Q: The target is adenylate kinase from Candidatus Amesbacteria: MTYLVGGTPRAGKTALKKLLLGKYGIPGFCTDYLRDALGHEAPKFGIKKGMSDIEKSEILWPFFKGILNQRIKYYKDDLLVEGTNFLPRYLSEYKEKNDIKMVFLGYADLDPEEKLKQIRNNPGAEGEWTSDMSDSELRDLVDEFIKISKYYESECAKYGIKYFDTSKNFEDVIKQAADYLTGK

The starting nanobody is: QVQLQESGGGLVQAGGSLRLSCAASGNLDRLLEMGWYRQAPGKEREFVAGIDRPGYTFYADSVKGRFTISRDNAKNTVYLQMNSLKPEDTAVYYCAVELLLTPGSFDIYTYWGQGTQVTVSS

The two are predicted to dock like this:
Amino acid sequence: MTYLVGGTPRAGKTALKKLLLGKYGIPGFCTDYLRDALGHEAPKFGIKKGMSDIEKSEILWPFFKGILNQRIKYYKDDLLVEGTNFLPRYLSEYKEKNDIKMVFLGYADLDPEEKLKQIRNNPGAEGEWTSDMSDSELRDLVDEFIKISKYYESECAKYGIKYFDTSKNFEDVIKQAADYLTGK
Amino acid sequence: QVQLQESGGGLVQAGGSLRLSCAASGNLDRLLEMGWYRQAPGKEREFVAGIDRPGYTFYADSVKGRFTISRDNAKNTVYLQMNSLKPEDTAVYYCAVELLLTPGSFDIYTYWGQGTQVTVSS
């Protein structure tokens, strides 16, 4: 089974990945590492610093499609694949595949000040790439992430893909997403 | 700054076909997707079909296999070929264009056409 987890940074993809590993022994892979490696080592594919996540996702989709098609055809082991560059519209072709389950996580309706406090209070379990930001810089980033979350919520509704909003009851919502993915 | 002109709606019997067109003009820099939505009386507007900047096509489950979206890039025009039409396809069909307004930002805006009526009689 391939479990796909898309969504906004800091929405809970790493928490969900850790939960599936700890409870079910399902290993996880982060596609953000592939994106960054391609951007650095293969600039001819056009991934550049300052591009939107949508634009990066358009470039990355052929690589993700290749991975998914290979896993459907040749691999029966359980794997969670998560990242910020899955788009619901591209994944819509795969939502009815028997060996693929997918969710998106976001915080579309969260107050930006609440999210800023949450980020500052969360002890860096995912690498604290935000720790050197001023509050003003972090607020601008959070506002952008809320826009991204609203986009994912809308796109998931458009294509009938499950979206979980982690704005409230974060731990319970992560458990619900895990239960949805595993059928438990 | 984007203007949309739809055409091709009308009255057709169940099982028939129609082809909708939407010509887009103005500034289409940073285009994400062009497509079609529809709204039946008393219902919310719903997605029908889209084609994105790289050319991938997407469909609502209710129309998959019956409708085909295509694009003429030279004319910035999208087409919706609607086959095997059913009475439940009766709606006003709206062309939509999504753009990123601000470089490096997730600032998405959707331009809408005026709509074209499609009526499928039983």
């Amino acid at each position: 089974m391939t479990y796909l987890v898309g969504g906004t940074p800091r929405a809970g993809k790493t928490a969900l990945k850790k939960l599936l590993l700890g409870k079910y022994g399902i290993p996880g892979f982060c596609t953000d590492y592939l994106r960054d490696a391609l951007g650095h080592e293969a600039p001819k594919f056009g991934i550049k610093k300052g591009m939107s996540d949508i634009e990066k996702s358009e470039i990355l989709w052929p690589f993700f499609k290749g991975i998914l098609n290979q896993r459907i055809k040749y691999y029966k082991d359980d794997l969670l694949v998560e990242g910020t560059n899955f788009l619901p519209r591209y994944l819509s072709e795969y939502k009815e595949k028997n060996d693929i389950k997918m969710v998106f996580l976001g915080y579309a309706d969260l107050d930006p000040e609440e999210k800023l406090k949450q980020i500052r209070n969360n002890p860096g379990a995912e690498g604290e790439w935000t720790s050197d930001m001023s509050d003003s810089e972090l607020r601008d980033l959070v506002d952008e992430f809320i826009k991204i979350s609203k986009y994912y919520e809308s796109e998931c509704a458009k294509y009938g893909i499950k979206y979980f909003d982690t704005s409230k009851n974060f731990e319970d919502v992560i458990k619900q997403a895990a239960d949805y993915l595993t059928g438990k | 700054q984007v203007q949309l002109q739809e055409s091709g709606g009308g009255l057709v019997q169940a099982g028939g076909s129609l082809r909708l067109s939407c010509a887009a003009s103005g500034n289409l820099d940073r285009l994400l997707e062009m497509g079609w939505y529809r709204q039946a009386p008393g219902k919310e507007r719903e997605f029908v079909a889209g084609i994105d900047r790289p050319g991938y096509t997407f469909y609502a489950d209710s129309v998959k296999g019956r409708f085909t979206i295509s694009r003429d890039n030279a004319k910035n025009t999208v087409y919706l070929q609607m086959n095997s039409l059913k009475p439940e396809d009766t709606a006003v069909y709206y062309c939509a264009v999504e753009l990123l307004l601000t470089p490096g930002s997730f600032d998405i805006y959707t331009y809408w056409g005026q709509g074209t009526q499609v009526t499928v009689s039983s």

A: All structures and binding effects discussed here are computed predictions, not laboratory measurements.

Q: The first candidate changes binder Glu98 to Met and Leu100 to His in CDR3. Glu98 sits near the like-charged target Glu155, and Leu100 rests against target Glu55. What happens?

A: Predicted binding is much weaker, so the starting nanobody remains the working design. The candidate cannot be placed reliably on the target, and neither mutation can be blamed individually.

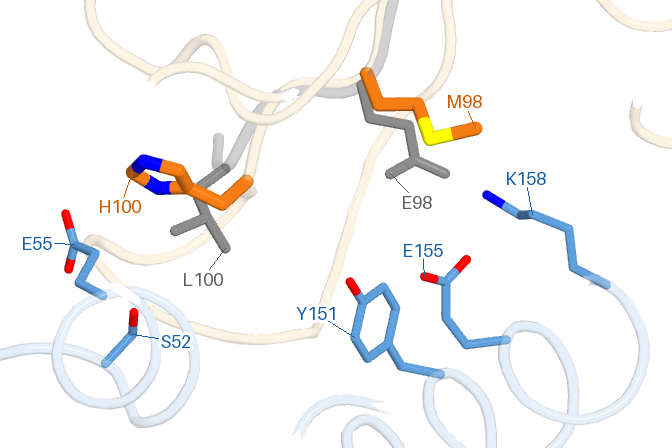
Glu98 to Met and Leu100 to His are overlaid on the earlier pose, with old side chains gray, new ones orange and target residues, including Glu55 and Glu155, blue. The close-ups each come from a single predicted structure, whose polar contacts are dashed; the text follows the consensus of the predictions, so the two can differ.

Q: What about Asp52 to Gln with Phe58 to Glu in CDR2? Asp52 forms a salt bridge with target Arg89 and a hydrogen bond with target Tyr90, while Phe58 lies against both and target Tyr159.

A: The pair is predicted to be highly deleterious and is dropped. No dependable complex emerges, perhaps because a salt bridge and an aromatic contact are removed from the same patch.

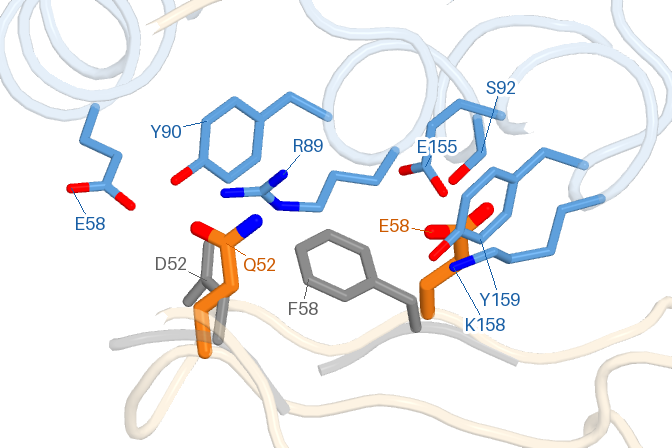
Asp52 to Gln and Phe58 to Glu are overlaid on the earlier pose near target Arg89, Tyr90 and Tyr159.

Q: In CDR1, Leu32 touches target Ile54. How does Leu32 to Phe fare?

A: It is predicted to weaken binding greatly, so Leu32 stays. The binder's placement is too uncertain for contacts to explain why.

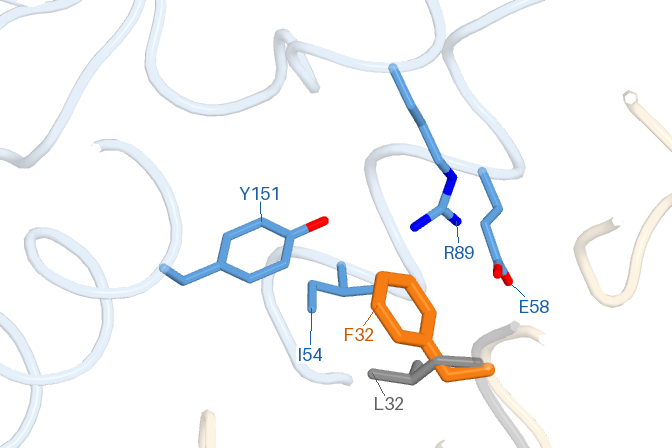
Leu32 to Phe is shown with target Ile54, Glu58, Arg89 and Tyr151.

Q: And Pro54 to Leu in CDR2, where proline leans on target Glu58?

A: Predicted binding is essentially unchanged, and proline is retained. Leucine only grazes target Glu58 and Tyr90, suggesting that close packing here matters little.

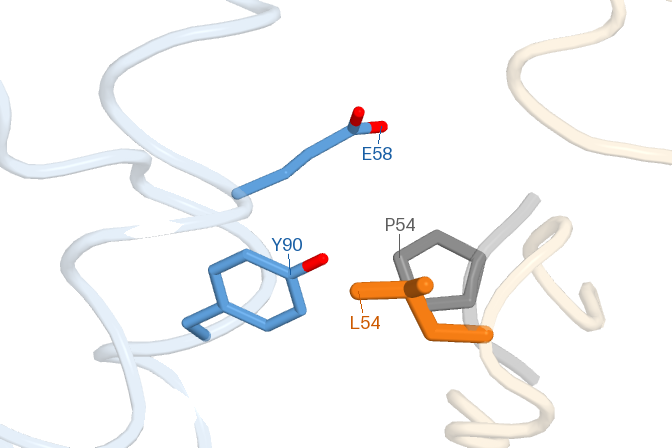
Pro54 to Leu is shown with target Glu58 and Tyr90.

Q: Glu33 in CDR1 pairs with target Lys158, hydrogen-bonds to target Tyr159 and lies near target Glu155. What does Glu33 to Tyr do?

A: It is predicted to boost binding and enters the working design. Tyrosine settles against target Arg89, and binder Arg53 gains a salt bridge to target Glu55. Added packing and less repulsion from Glu155 may outweigh the lost ion pair.

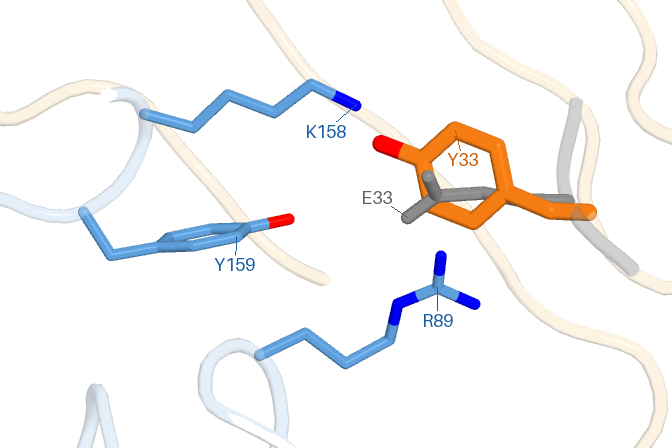
Glu33 to Tyr appears beside target Arg89, Lys158 and Tyr159.

Q: With Tyr33 in place, Leu32 still contacts target Ile54. What does Leu32 to Phe do now?

A: Predicted binding is reduced, and the candidate is set aside. Phenylalanine keeps the Ile54 contact, and binder Phe106 regains one with target Lys147, so the contacts do not explain the decline.

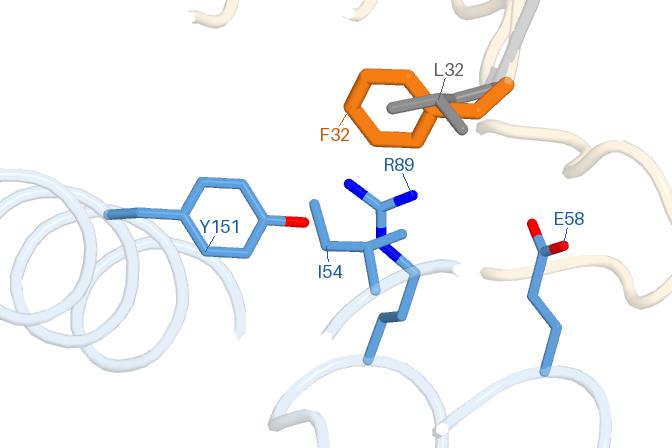
Leu32 to Phe appears among target Ile54, Glu58, Arg89 and Tyr151.

Q: What about Leu32 to Glu with Tyr56 to Phe? Leu32 meets target Ile54, and Tyr56 in CDR2 nestles against target Trp61 and Tyr90.

A: Together they are predicted to diminish binding sharply, and neither is kept. No reliable arrangement is found. A charge beside hydrophobic Ile54 could be costly, as could losing the tyrosine hydroxyl.

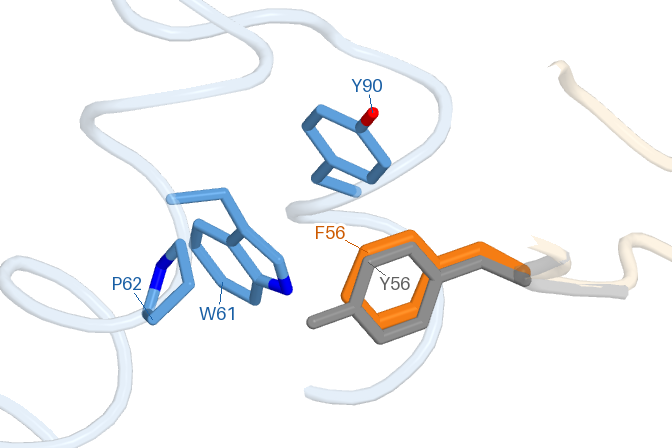
Tyr56 to Phe is overlaid on the earlier pose near target Trp61, Pro62 and Tyr90.

Q: Phe106 in CDR3 touches target Ile54, Ile148 and Tyr151, and its backbone hydrogen-bonds to target Glu144. How about Phe106 to Asn?

A: Predicted binding is improved, and Asn106 is carried forward. It keeps the Ile148 and Glu144 contacts and hydrogen-bonds to the side chain and backbone of target Asp53. Binder Glu98 also gains a hydrogen bond to target Tyr151, and binder Ile108 reaches target Ile54. The small amide probably satisfies polar groups that a phenyl ring cannot.

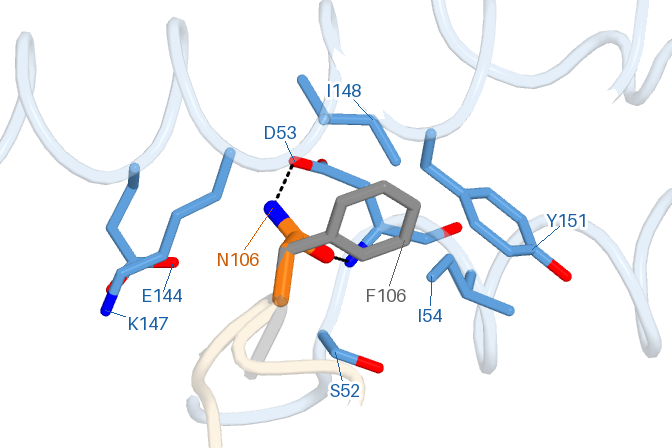
Phe106 to Asn is shown with target Asp53, Ile54, Glu144 and Ile148.

Q: The next candidate combines Leu32 to Phe with Leu99 to Gln. Leu32 sits against target Ile54, while Leu99 in CDR3 has no consistent target partner. What is the result?

A: The pair is predicted to strengthen binding, and both join the working design. Phe32 spans target Ile54 and Tyr151, while Gln99 still lacks a partner. Binder Leu100 adds contact with Ile54, and binder Asp107 pairs with target Lys147. Since Phe32 alone was unfavorable twice, it may depend on Gln99 or Asn106, and the gain cannot be assigned to either new mutation.

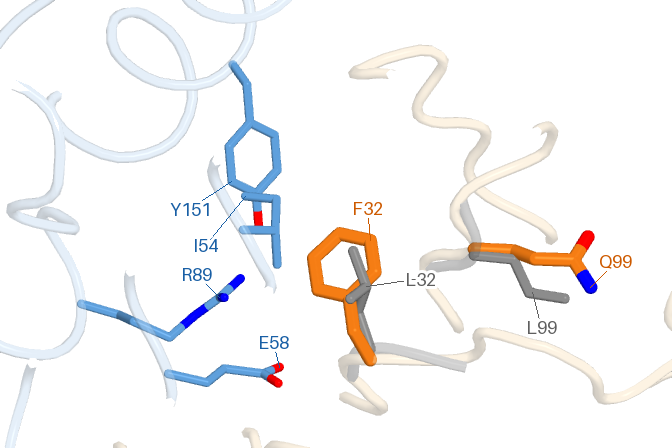
Leu32 to Phe and Leu99 to Gln are shown with target Ile54, Glu58, Arg89 and Tyr151.

Q: What follows from Phe32 to Asp, replacing that ring against target Ile54 and Tyr151?

A: Predicted binding is weaker, so Phe32 stays. Aspartate forms a salt bridge with target Arg89 but approaches target Glu58, and binder Glu98 loses its hold on Tyr151. The new ion pair probably cannot offset the repulsion and lost packing.

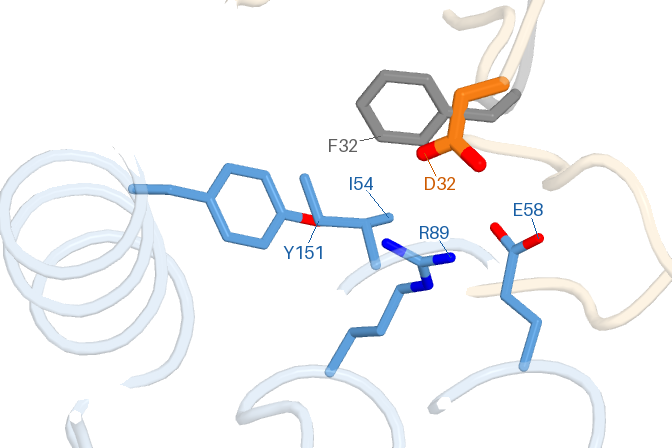
Phe32 to Asp appears among target Ile54, Glu58, Arg89 and Tyr151.

Q: Gly104 in CDR3 brushes target Gly50, Met51, Ser52 and Glu55. What about Gly104 to Ile?

A: It is predicted to be deleterious and is not adopted. Isoleucine skims only Gly50, binder Asn106 loses packing against target Asp53, and binder Glu98 loses a salt bridge to target Lys158. A branched side chain may distort a loop shape that glycine allows.

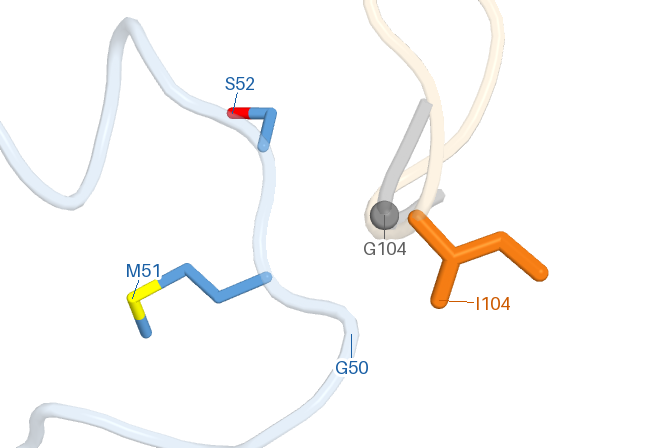
Gly104 to Ile is shown beside target Gly50, Met51 and Ser52.

Q: How do Glu98 to Met and Ser105 to Gly fare together? Glu98 engages target Tyr151 and Lys158 near Glu155, while Ser105 in CDR3 lightly contacts target Ser52 and Glu144.

A: Predicted binding is greatly reduced, and both are discarded. No trustworthy pose results. Both candidates containing Met98 share this fate, hinting that the position needs a polar group, but neither isolates the mutation.

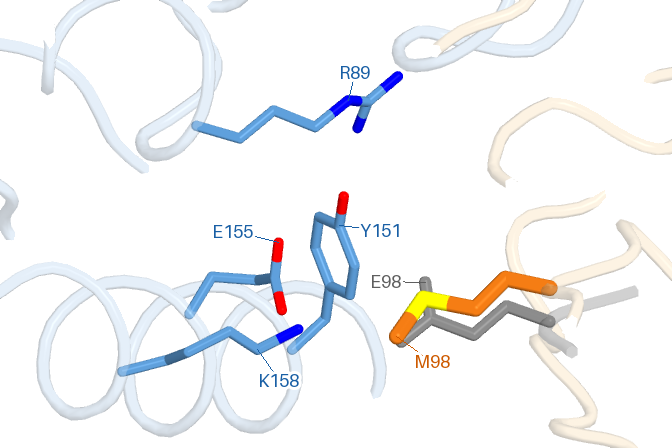
Glu98 to Met is shown with target Tyr151, Glu155 and Lys158.

Q: Thr102 in CDR3 makes no lasting contact with the target. What does Thr102 to Arg do?

A: It is predicted to be neutral, so threonine remains. Arginine comes near the like-charged target Lys147, apparently at little cost, perhaps because it can turn toward solvent.

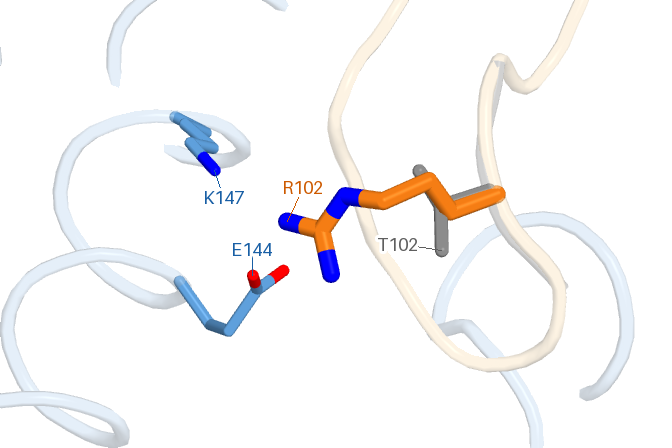
Thr102 to Arg appears near target Glu144 and Lys147.

Q: And Tyr56 to Ala, where the ring lies against target Trp61 and Tyr90?

A: This is predicted to diminish binding, and Tyr56 is kept. Alanine loses Trp61 and scarcely reaches Tyr90, while binder Asp107 loses its salt bridge to target Lys147. A methyl group is probably too small to cover this aromatic patch.

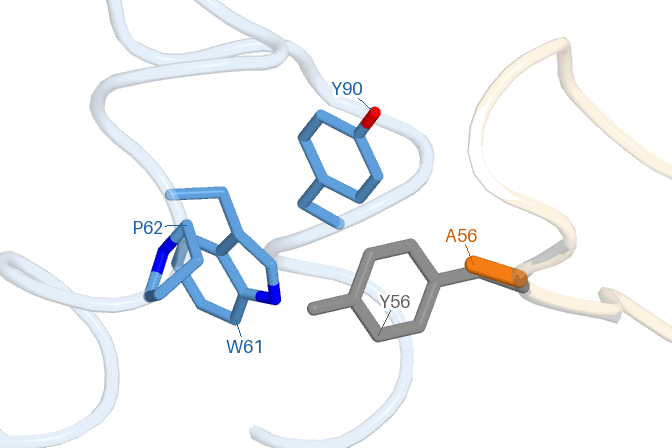
Tyr56 to Ala is shown with target Trp61, Pro62 and Tyr90.

Q: Binder Asp52 now rests against target Tyr90 and hydrogen-bonds to it. What about Asp52 to Ile?

A: Predicted binding is far weaker, so aspartate stays. There is no credible pose to inspect, but isoleucine's side chain cannot hydrogen-bond and probably suits the polar surroundings of target Arg89 and Tyr90 poorly.

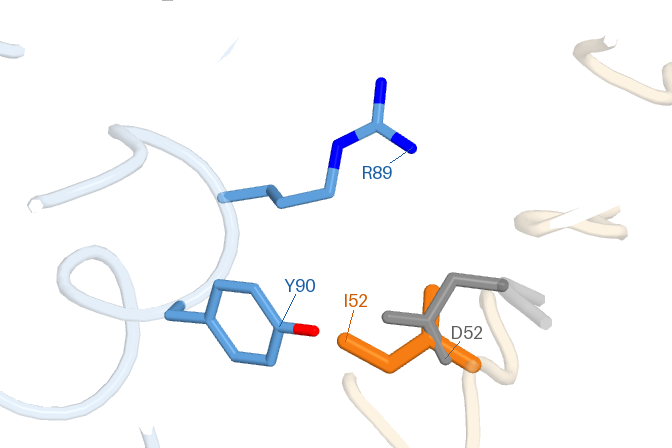
Asp52 to Ile appears beside target Arg89 and Tyr90.

Q: Another candidate pairs Tyr33 to His with Asp52 to Asn. Tyr33 touches target Arg89 and now hydrogen-bonds to target Tyr159, while Asp52 bonds to target Tyr90. What happens?

A: The pair is predicted to weaken binding greatly and is dropped. His33 keeps Arg89 but loses Tyr159, and Asn52 hydrogen-bonds to target Glu58 and Tyr90. Binder Arg53 loses its salt bridge to Glu58, and binder Phe32 leaves target Tyr151. These losses may explain the decline, though either mutation could be responsible.

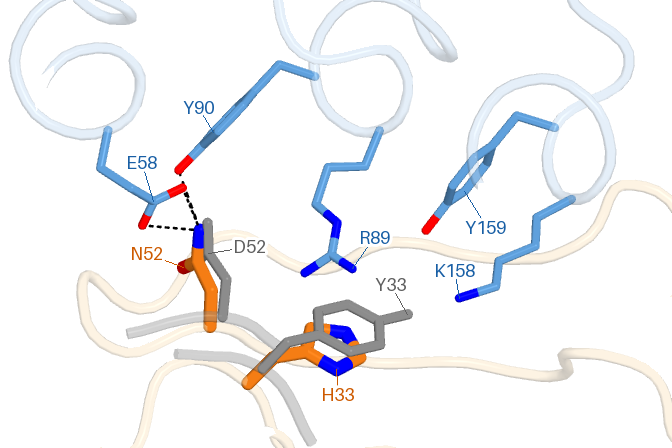
Tyr33 to His and Asp52 to Asn are shown with target Glu58, Arg89, Tyr90 and Tyr159.

Q: At those same positions, facing target Arg89, Tyr159 and Tyr90, what about Tyr33 to Lys with Asp52 to Glu?

A: They are predicted to be strongly deleterious, leaving the working design as it is. The binder finds no convincing placement. Lysine might repel Arg89, and glutamate might be too long to reproduce aspartate's hydrogen bond.

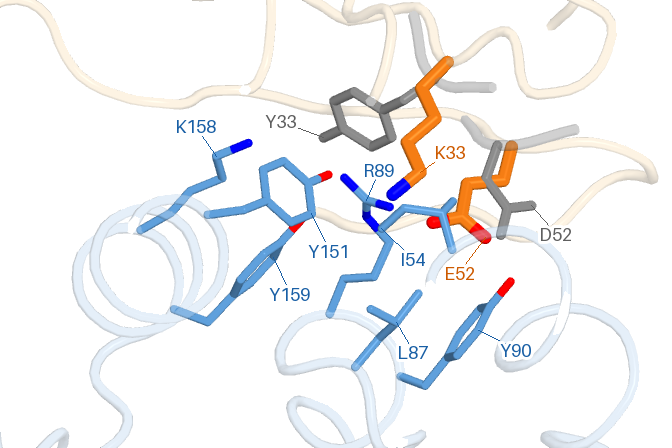
Tyr33 to Lys and Asp52 to Glu are overlaid on the earlier pose near target Arg89, Tyr90 and Tyr159.

Q: Binder Glu98 packs against and hydrogen-bonds to target Tyr151, pairs with target Lys158 and neighbors target Glu155. What does Glu98 to His do?

A: Predicted binding is about unchanged, and Glu98 is retained. Histidine preserves both Tyr151 interactions, and binder Arg53 regains its salt bridge to target Glu55. Losing the attraction to Lys158 may be balanced by losing the repulsion from Glu155.

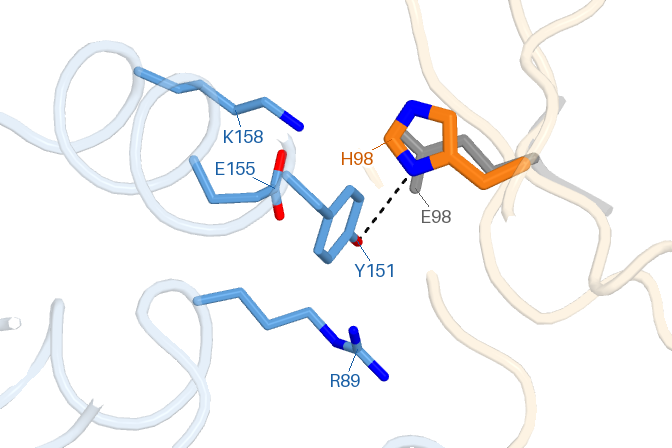
Glu98 to His appears with target Tyr151, Glu155 and Lys158.

Q: Which design is best overall?

A: It is the working design carrying Leu32 to Phe, Glu33 to Tyr, Leu99 to Gln and Phe106 to Asn. Its predicted binding is much stronger than the starting nanobody's, and its interface is modelled with confidence.

Its sequence is: QVQLQESGGGLVQAGGSLRLSCAASGNLDRLFYMGWYRQAPGKEREFVAGIDRPGYTFYADSVKGRFTISRDNAKNTVYLQMNSLKPEDTAVYYCAVEQLLTPGSNDIYTYWGQGTQVTVSS

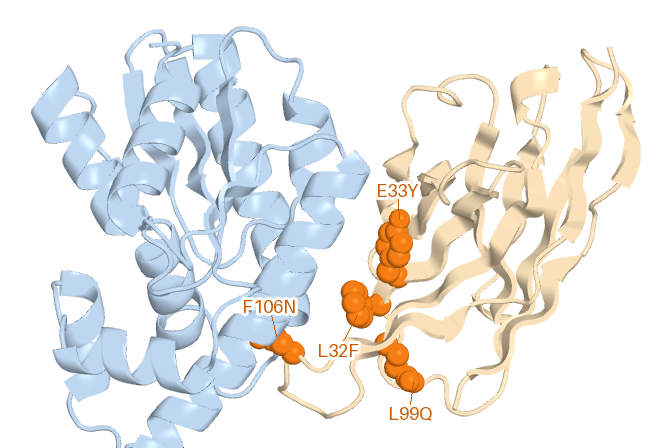
The whole final complex shows the target in pale blue and the binder in pale orange, with side chains that differ from the start as orange spheres.

Q: What does this target want from a binder?

A: The predictions favor aromatic side chains against the target's helices. Binder Tyr56 covers target Trp61 and Tyr90, while binder Tyr33 and Phe58 meet target Arg89 and Tyr159. Binder Phe32, Leu100 and Ile108 gather around target Ile54, although Phe32 is favored over leucine only in the candidate that also has Gln99 and Asn106.

They also favor well-placed hydrogen-bonding groups: binder Asp52 for target Tyr90, binder Asn106 for target Asp53, and glutamate or histidine at binder position 98 for target Tyr151. Binder Arg53, Asp61 and Asp107 complement the charges of target Glu58, Lys95 and Lys147, respectively, and the binder's framework Tyr37 and Phe47 meet target Lys158, though no candidate tests these positions.

In the binder, the predictions disfavor replacing Asp52, shrinking Tyr56 to alanine, putting an acid at position 32 or swapping Gly104 for bulky isoleucine. A salt bridge alone is a poor guide here, since target Arg89 and Lys158 both have acidic neighbors that may repel an approaching carboxylate.